Nanobody substitutions against a phosphoribosyl-ATP pyrophosphatase

The target is phosphoribosyl-ATP pyrophosphatase from Halobacterium salinarum: MSDPLRELFDVIEDRKETMPENSYTASLLADDEKGENAALEKVGEEATEFLLAAKDGDTDELAHEGADVVYHMLVVLAQQDMDVEALLAELDDRR

The starting binder is a nanobody (VHH) of 123 residues: QVQLVESGGGLVQPGGSLRLSCAASGFAISRNDMTWVRQAPGKGPEWIATIYDNGHKAYDDSTKGRFTISRDNAKNTLYLQMTSLKPEDTALYYCAKVDHPNYFTDRPASIYRGPGTQVTVSS

Predicted starting complex, target first:
């Protein structure tokens, strides 16, 4: 049974390697103006939208913004040459 | 509320050019991924081009080199410059705000779009 978190990270790593022209992930990784700050800014932006959705009680928006936060966090991990397994291992270590 | 209104369509001869406009209100186009989609009679919707909030552009292969997506953030307006038009470009053209991208496929998963503007390419 596949794990969407790990599958998403594999896609992000593929985009990092192949840098296809029509890819949002590639556009984040190759942002000339912001460099690696592009993904960092998106994490902050989406986290703010997540908080606003929670305050509004908008559960559909909350799920959408939550997914956006997770995705951009995974892009940041990939930029640092980290594996999503390192994040999961940290959570396991806190059992 | 999000509102998008396309304009600039019309009848043009093969080889001609048109510039489509999309006036946006209720959100800032500079903070959103924006796209153009067309639908020819009897066919499903066809993606043409996307401009991401960071300014990067993506094009479908069939129109690449002939169509250019751009925006004017101060006027909150999206554009599609079309050149070397062909009869197969005849369609209703929509601009759209991408709501949630599909991170697995890099294609829009959900969009908000306007009523469209008709482009007819005929000799």
């Amino acid at each position: 049974m596949s794990d969407p978190l790990r599958e998403l990270f594999d896609v992000i790593e593929d985009r990092k390697e192949t840098m296809p022209e029509n890819s949002y992930t590639a556009s984040l990784l190759a942002d000339d103006e912001k460099g690696e700050n592009a993904a960092l800014e998106k994490v902050g932006e989406e986290a703010t939208e997540f908080l606003l959705a929670a305050k509004d009680g908008d559960t559909d928006e909350l799920a959408h913004e939550g997914a956006d936060v997770v995705y951009h966090m995974l892009v940041v991990l990939a930029q640092q040459d980290m594996d999503v397994e390192a994040l999961l291992a940290e959570l396991d270590d806190r059992r | 509320q999000v509102q998008l209104v396309e304009s600039g369509g019309g009848l043009v001869q093969p080889g001609g050019s048109l510039r489509l406009s999309c006036a946006a209100s209720g959100f800032a186009i500079s903070r959103n991924d924006m796209t153009w989609v067309r639908q020819a009679p009897g066919k499903g919707p066809e993606w043409i081009a996307t401009i991401y909030d960071n300014g990067h552009k993506a094009y479908d292969d069939s129109t690449k080199g002939r169509f250019t997506i751009s925006r004017d953030n101060a006027k909150n307006t999206l554009y599609l410059q079309m050149t070397s038009l062909k009869p197969e470009d005849t369609a209703l053209y929509y601009c759209a705000k991408v709501d949630h991208p599909n991170y697995f496929t890099d294609r829009p998963a959900s969009i908000y779009r306007g009523p469209g503007t008709q482009v007819t390419v005929s000799s």

The site on the target is mostly helical. Its helices supply the nonpolar P4, L8, V11 and L28, the aromatic Y24 and Y71, the polar T25, S27, H64 and H72, and the charged E7, R15, K42, E45 and D68. Target loops add E21, N22, S23 and D31.

Every structure and outcome described here is computed, and none is measured. Residues are numbered sequentially along each chain, without an antibody numbering scheme, and belong to the binder unless labelled as the target's. Each trial alters the incumbent, the best design so far, and is ranked against it.

Trial 1. A58->H, in the binder's CDR2 loop, ranks about level with the starting design. A methyl side chain gives way to a larger, polar ring, but neither design settles into a reliable pose on the target, so there are no contacts to compare. The starting design remains the incumbent.

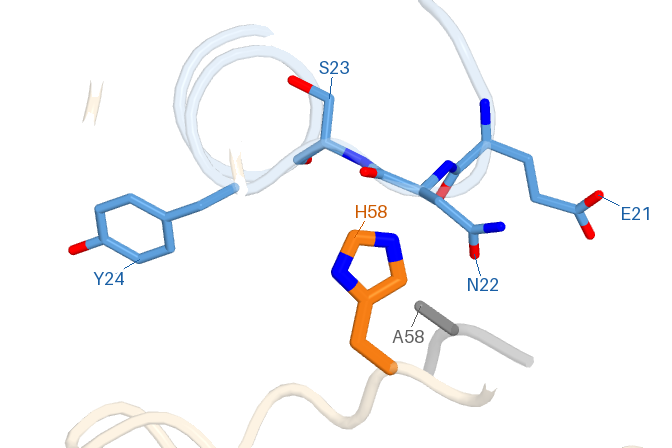
A58->H is shown with the old side chain in gray, the new one in orange, and target E21, N22, S23 and Y24 in blue. In every panel, a dashed line is a polar contact in that particular model; a bond that most other predictions lack is treated as absent in the text.

Trial 2. Y103->F, in CDR3, ranks lower and is dropped. The substitution keeps the aromatic ring and removes its hydroxyl. With the binder's placement uncertain both before and after, the decline cannot be traced to a particular interaction.

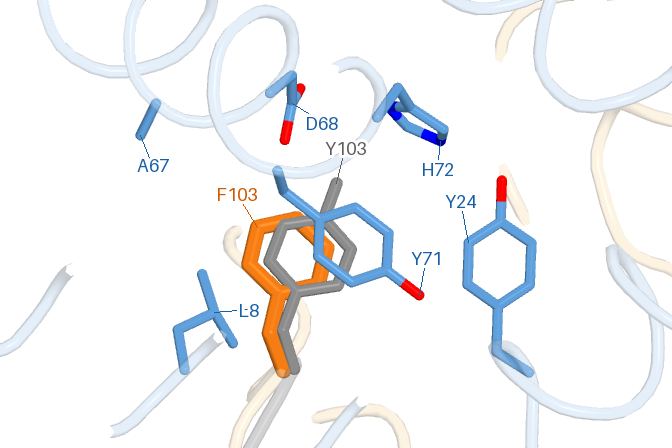
Y103->F is shown with target L8, Y24, D68 and Y71.

Trial 3. With D106->R, also in CDR3, the design ranks lower. A short acidic side chain becomes a long basic one, reversing the charge. There is still no dependable pose to explain the result, and D106 stays.

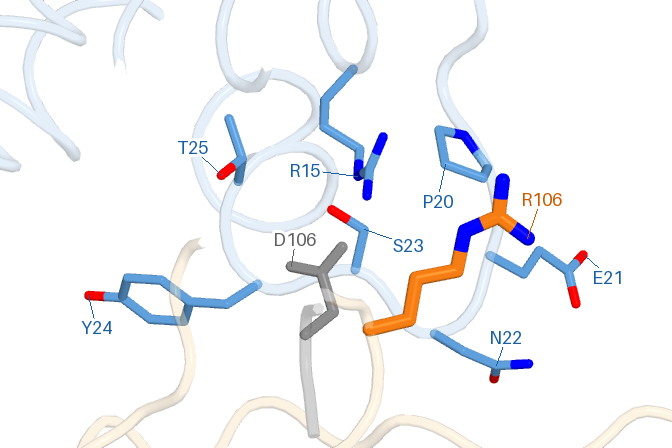
D106->R appears with target R15, S23, Y24 and T25.

Trial 4. Y52->F + Y103->F ranks lower than the incumbent. The pair removes a hydroxyl from each of CDR2 and CDR3, and the pose remains unresolved. Since Y103->F ranks lower by itself, this says little about position 52. Both tyrosines are retained.

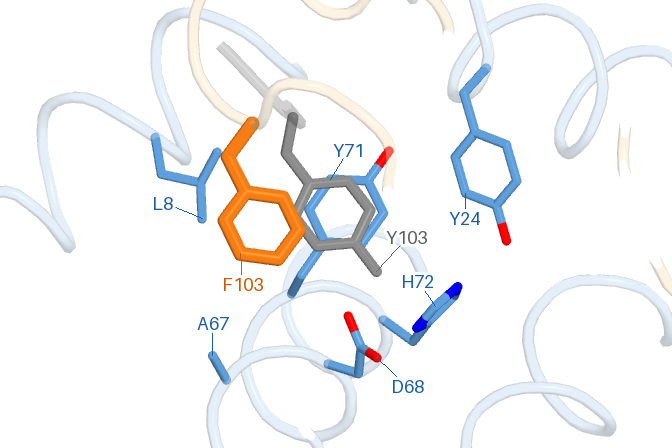
Y103->F is drawn with target Y24, D68, Y71 and H72.

Trial 5. D33->F, in CDR1, ranks far higher and gives a new incumbent. The model now places the binder in a definite pose, with F33 resting against target Y24. Aspartate is costly to bury without a polar partner, whereas phenylalanine offers a broad nonpolar surface, so the likely gain is a better match to that tyrosine ring. This single substitution also makes the rest of the interface readable.

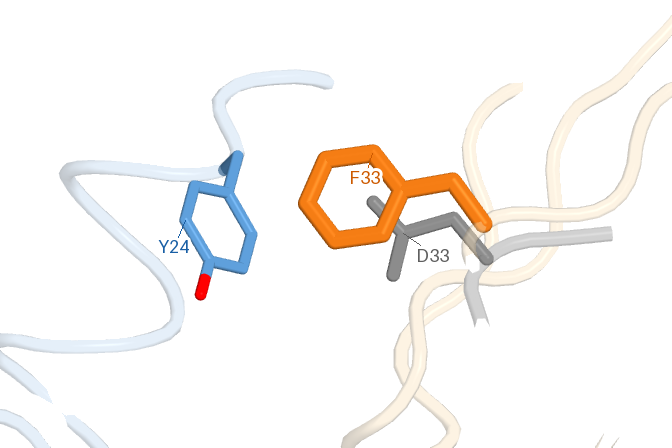
D33->F is shown beside target Y24.

Trial 6. H100->K, in CDR3, ranks slightly higher and is carried forward alongside F33. H100 lies against target H64 and hydrogen-bonds to it, while the flexible lysine finds no consistent partner in this model. The contacts do not account for the small gain.

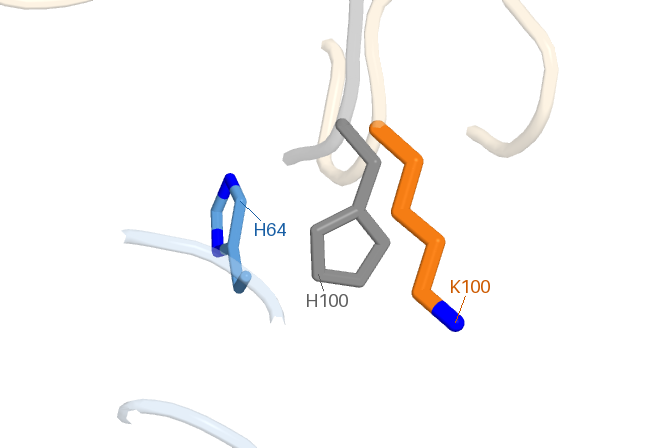
H100->K is shown beside target H64.

Trial 7. F104->W, in CDR3, ranks lower. F104 sits against target E7 and L8, while the larger tryptophan meets target P4, L8 and V11. Both keep a backbone hydrogen bond to target R15, but with tryptophan the neighbouring Y103 loses its packing against target D68. The extra bulk may shift this stretch of the loop enough to outweigh the new nonpolar contacts. F104 stays.

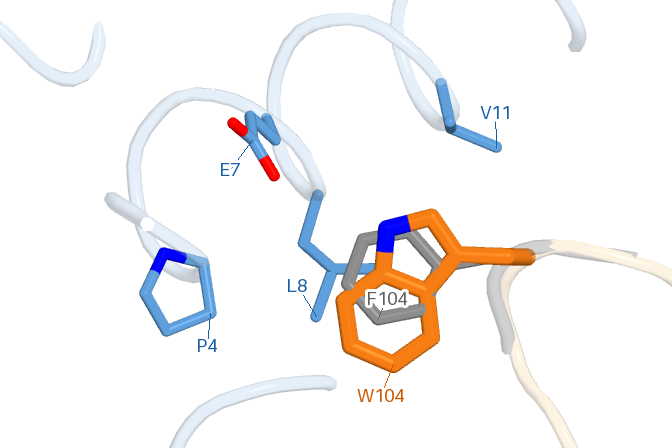
F104->W appears among target P4, E7, L8 and V11.

Trial 8. A58->N + D106->L ranks far lower and is discarded. N58 keeps alanine's contact with target N22 and adds a hydrogen bond to that residue's backbone. D106 forms a salt bridge with target R15, touches target S23 and hydrogen-bonds to the backbone of target Y24, whereas L106 merely lies against target N22 and S23. Elsewhere, Y52 loses its bond to the target N22 backbone, K64 its salt bridge with target E21, and Y103 its packing against target Y24. Removing the carboxylate is the likelier cause, although the trial does not separate the two substitutions.

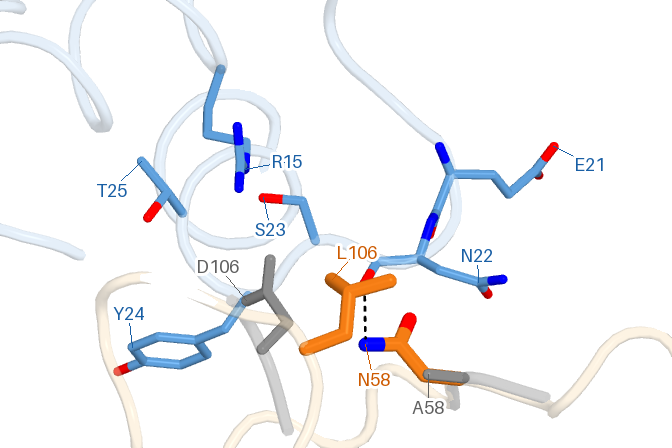
A58->N + D106->L is shown with target R15, N22, S23 and Y24.

Trial 9. For D106->K, the result is a lower rank. Lysine only grazes target N22 and makes none of aspartate's contacts, and Y52 again loses its hydrogen bond to the target backbone. A positive side chain can neither pair with target R15 nor stand in for a hydrogen-bond acceptor, which suggests that this spot calls for an acid. The incumbent keeps D106.

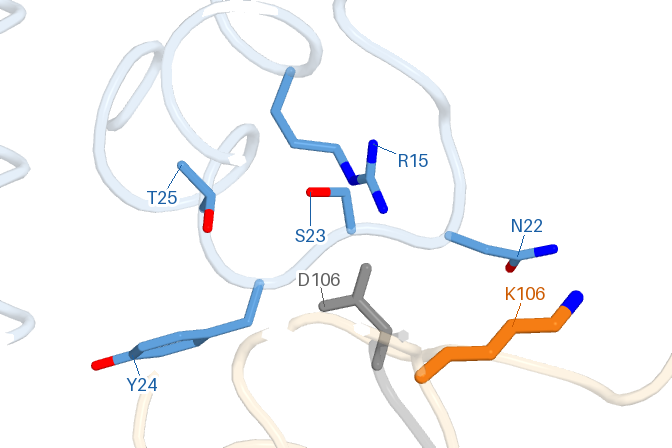
D106->K is drawn with target R15, N22, S23 and Y24.

Trial 10. Y52->F on its own leaves the ranking about unchanged. Tyrosine hydrogen-bonds to the backbone of target N22 and leans on target Y24. Phenylalanine gives up the bond but packs against target S23 and Y24. The hydroxyl therefore seems dispensable as long as the ring remains. With no gain, Y52 stays.

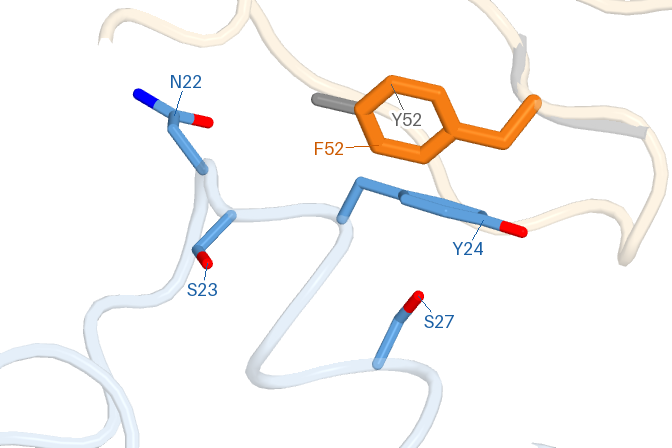
Y52->F appears with target N22, S23, Y24 and S27.

Trial 11. Y103->F + D106->E ranks about level with the incumbent, which is retained. F103 still meets target Y24, D68 and Y71 but cannot hydrogen-bond to target D68. E106 preserves aspartate's contacts and adds hydrogen bonds to target S23 and T25, including the latter's backbone, while R31 comes against target E45. Gains and losses may cancel, or both substitutions may simply be mild.

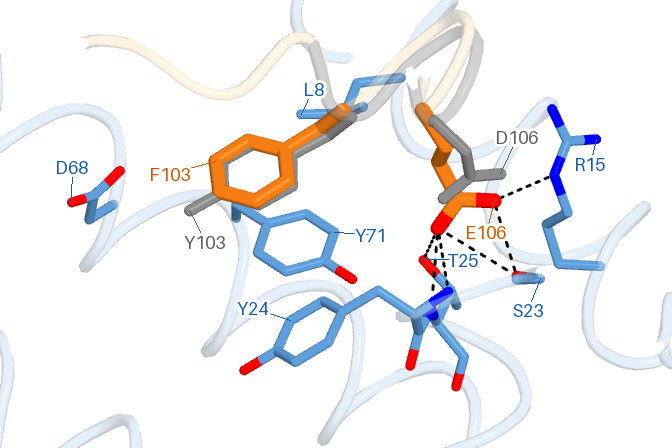
Y103->F + D106->E is shown with target R15, S23, Y24, T25, D68 and Y71.

Trial 12. Y103->H ranks lower and is set aside. Histidine keeps contact with target Y24 and Y71 but loses both the packing and the hydrogen bond with target D68. Its smaller, more polar ring probably fills this space less well. Phenylalanine, tolerated in the preceding pair, lacks the hydrogen bond too but still reaches all three target residues.

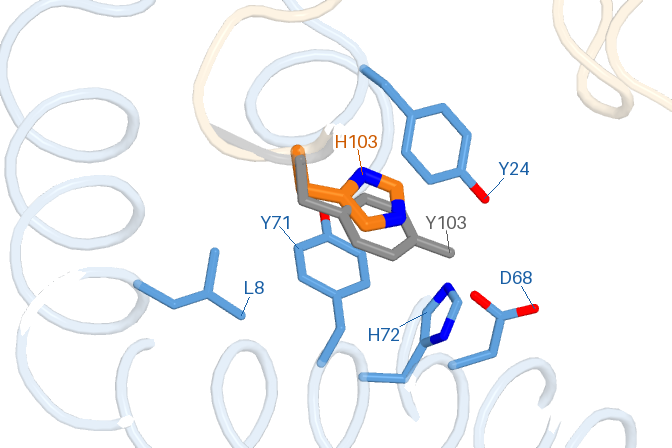
Y103->H is drawn among target L8, Y24, D68, Y71 and H72.

Trial 13. D99->L + Y103->F, both in CDR3, makes no clear difference to the rank. The backbone of D99 hydrogen-bonds to target H64, whereas L99 has no persistent target contact here. F103 again keeps tyrosine's packing without its bond to target D68. A level result for a pair can hide small opposing effects. Neither substitution is adopted from this trial.

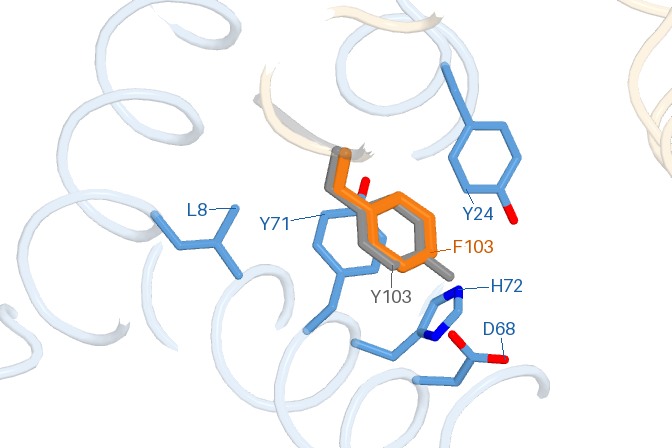
Y103->F appears with target L8, Y24, D68, Y71 and H72.

Trial 14. D106->E alone ranks about the same as the incumbent. The longer acid holds the salt bridge with target R15 and the bond to the target Y24 backbone, and adds hydrogen bonds to target S23 and T25. It also packs against target Y24, a contact that Y103 loses, and D53 no longer sits close to the like charge of target E45. Either acid appears adequate, and the extra hydrogen bonds bring no net advantage. D106 stays.

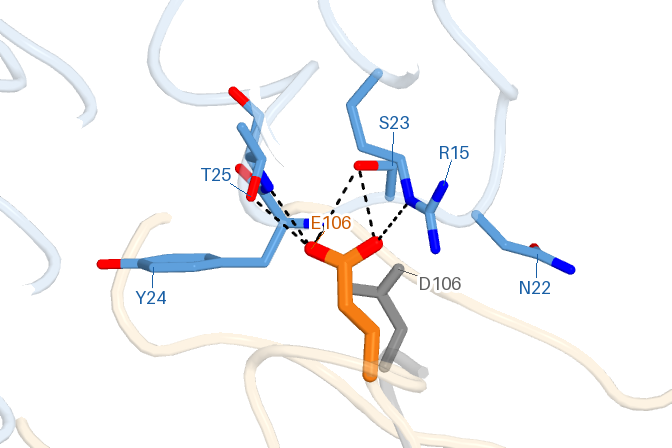
D106->E is shown with target R15, S23, Y24 and T25.

Trial 15. D99->L by itself ranks slightly higher and joins the incumbent. Here both residues hydrogen-bond to target H64 through their backbone, so the contacts leave the gain unexplained. Removing a charge might affect the loop's own shape. Comparison with trial 13 hints that Y103->F carries a small cost there, though the differences are slight.

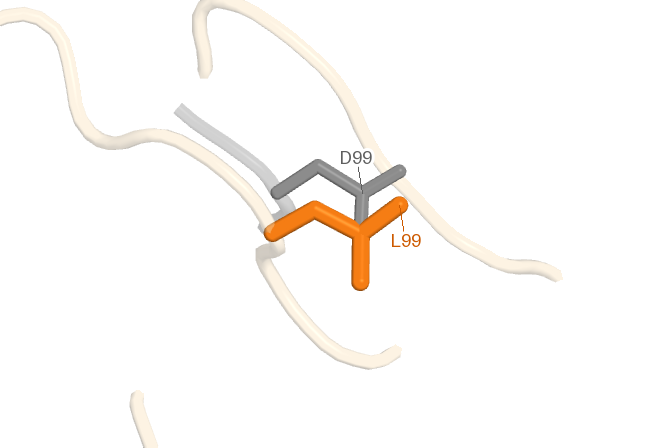
D99->L is shown with no target residue close enough to be drawn.

Trial 16. With Y52->L, the design ranks far lower. Leucine still touches target Y24 but loses the hydrogen bond to the target N22 backbone. F104 gains contact with target P4 and D53 is no longer close to target E45, yet neither change rescues the design. Because phenylalanine loses the same bond at no evident cost, the flat aromatic ring is probably what matters at position 52. Tyrosine is kept.

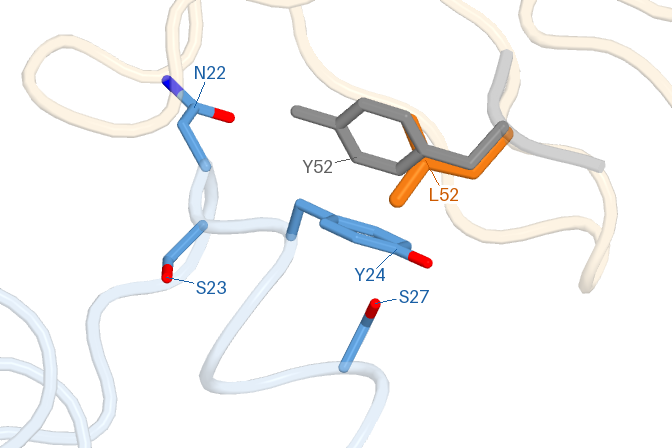
Y52->L is drawn with target N22, S23, Y24 and S27.

Trial 17. D106->E, now on the incumbent carrying L99, again ranks about level. Glutamate keeps the salt bridge with target R15 and extends the hydrogen bonding to target S23 and T25. F104 picks up target P4, while Y103 loses its packing against target Y24. The repeat supports the view that charge matters more than length here, and D106 remains.

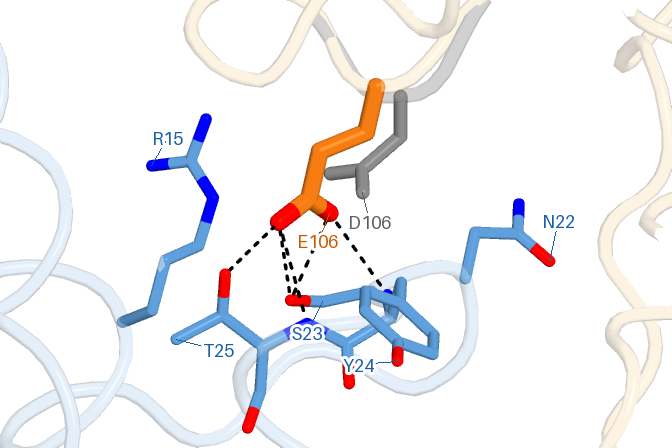
D106->E appears with target R15, N22, S23, Y24 and T25.

Trial 18. D53->M, in CDR2, ranks far lower and is rejected. D53 forms a salt bridge with target K42 while lying near the like charge of target E45. Methionine removes both the attraction and the repulsion, and simply rests against target K42. Y52 gains contacts with target S23 and S27 and a bond to the target Y24 backbone, which suggests that the loop shifts. The salt bridge is probably worth much more than the nearby repulsion costs.

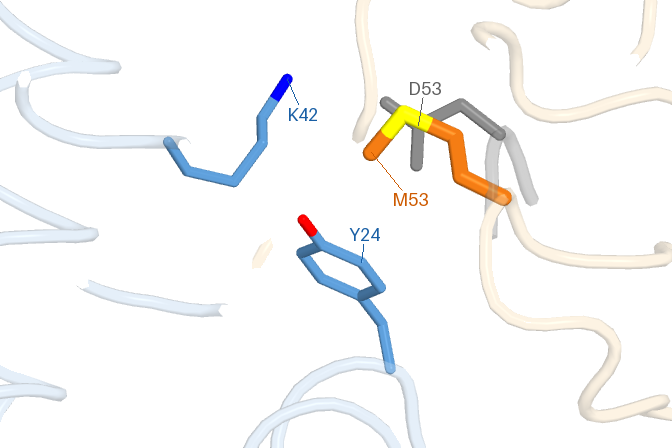
D53->M is shown with target Y24 and K42.

Trial 19. K57->L + P101->F ranks higher and becomes the incumbent. In CDR2, lysine and leucine alike only brush target E21 and N22. In CDR3, P101 scarcely reaches target D68, whereas F101 packs against target Y24. Another ring at that tyrosine is a plausible source of the gain, but neither substitution is tested alone, so the credit belongs to the pair.

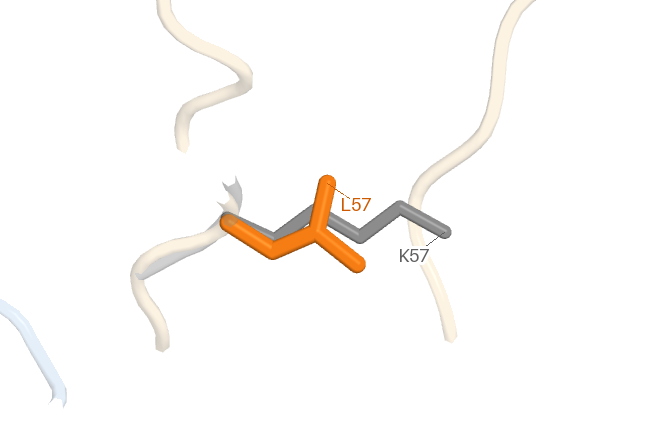
K57->L is shown with no target residue near enough to be drawn.

The best design overall carries D33->F + K57->L + D99->L + H100->K + P101->F. It ranks far higher than the start, and its interface is predicted with confidence.

Its sequence is: QVQLVESGGGLVQPGGSLRLSCAASGFAISRNFMTWVRQAPGKGPEWIATIYDNGHLAYDDSTKGRFTISRDNAKNTLYLQMTSLKPEDTALYYCAKVLKFNYFTDRPASIYRGPGTQVTVSS

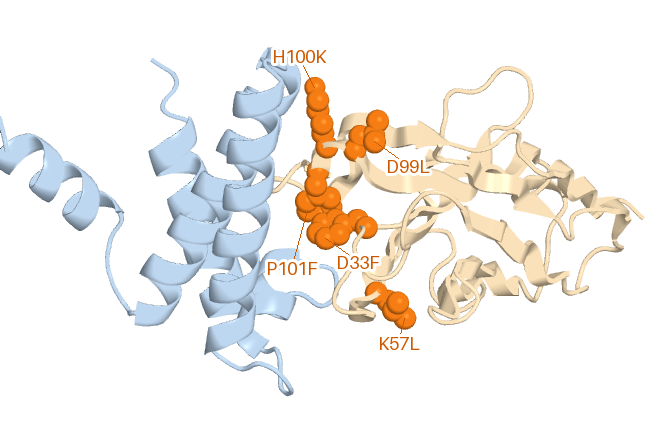
The whole final complex is shown with the target in pale blue, the binder in pale orange, and the side chains that differ from the start as orange spheres.

Above all, the predictions favor aromatic side chains around target Y24, which meets F33, Y52, F101 and Y103 in the final model. Phenylalanine in place of aspartate at 33 gives the largest single gain. Position 52 accepts tyrosine or phenylalanine. At 103, tyrosine is the safest choice tried, as it also reaches target Y71 and hydrogen-bonds to target D68. Next to it, F104 covers target E7 and L8.

The predictions also favor two acids facing the target's basic residues: D53 opposite target K42, and aspartate or glutamate at 106 opposite target R15. The final model adds a salt bridge from R31 to target E45 and hydrogen bonds from N54, H56 and Y59 to target S27, E21 and N22 respectively, none of them tested by substitution. L99 and K100 bring slight gains of uncertain origin, although K100 does contact target H64 in the final model. L57 and F101 are supported only as a pair.

The changes to avoid, on these predictions, are leucine for the ring at 52, histidine at 103, the bulkier tryptophan at 104, methionine for the acid at 53, and a basic side chain at 106, where a nonpolar one is probably unfavorable too.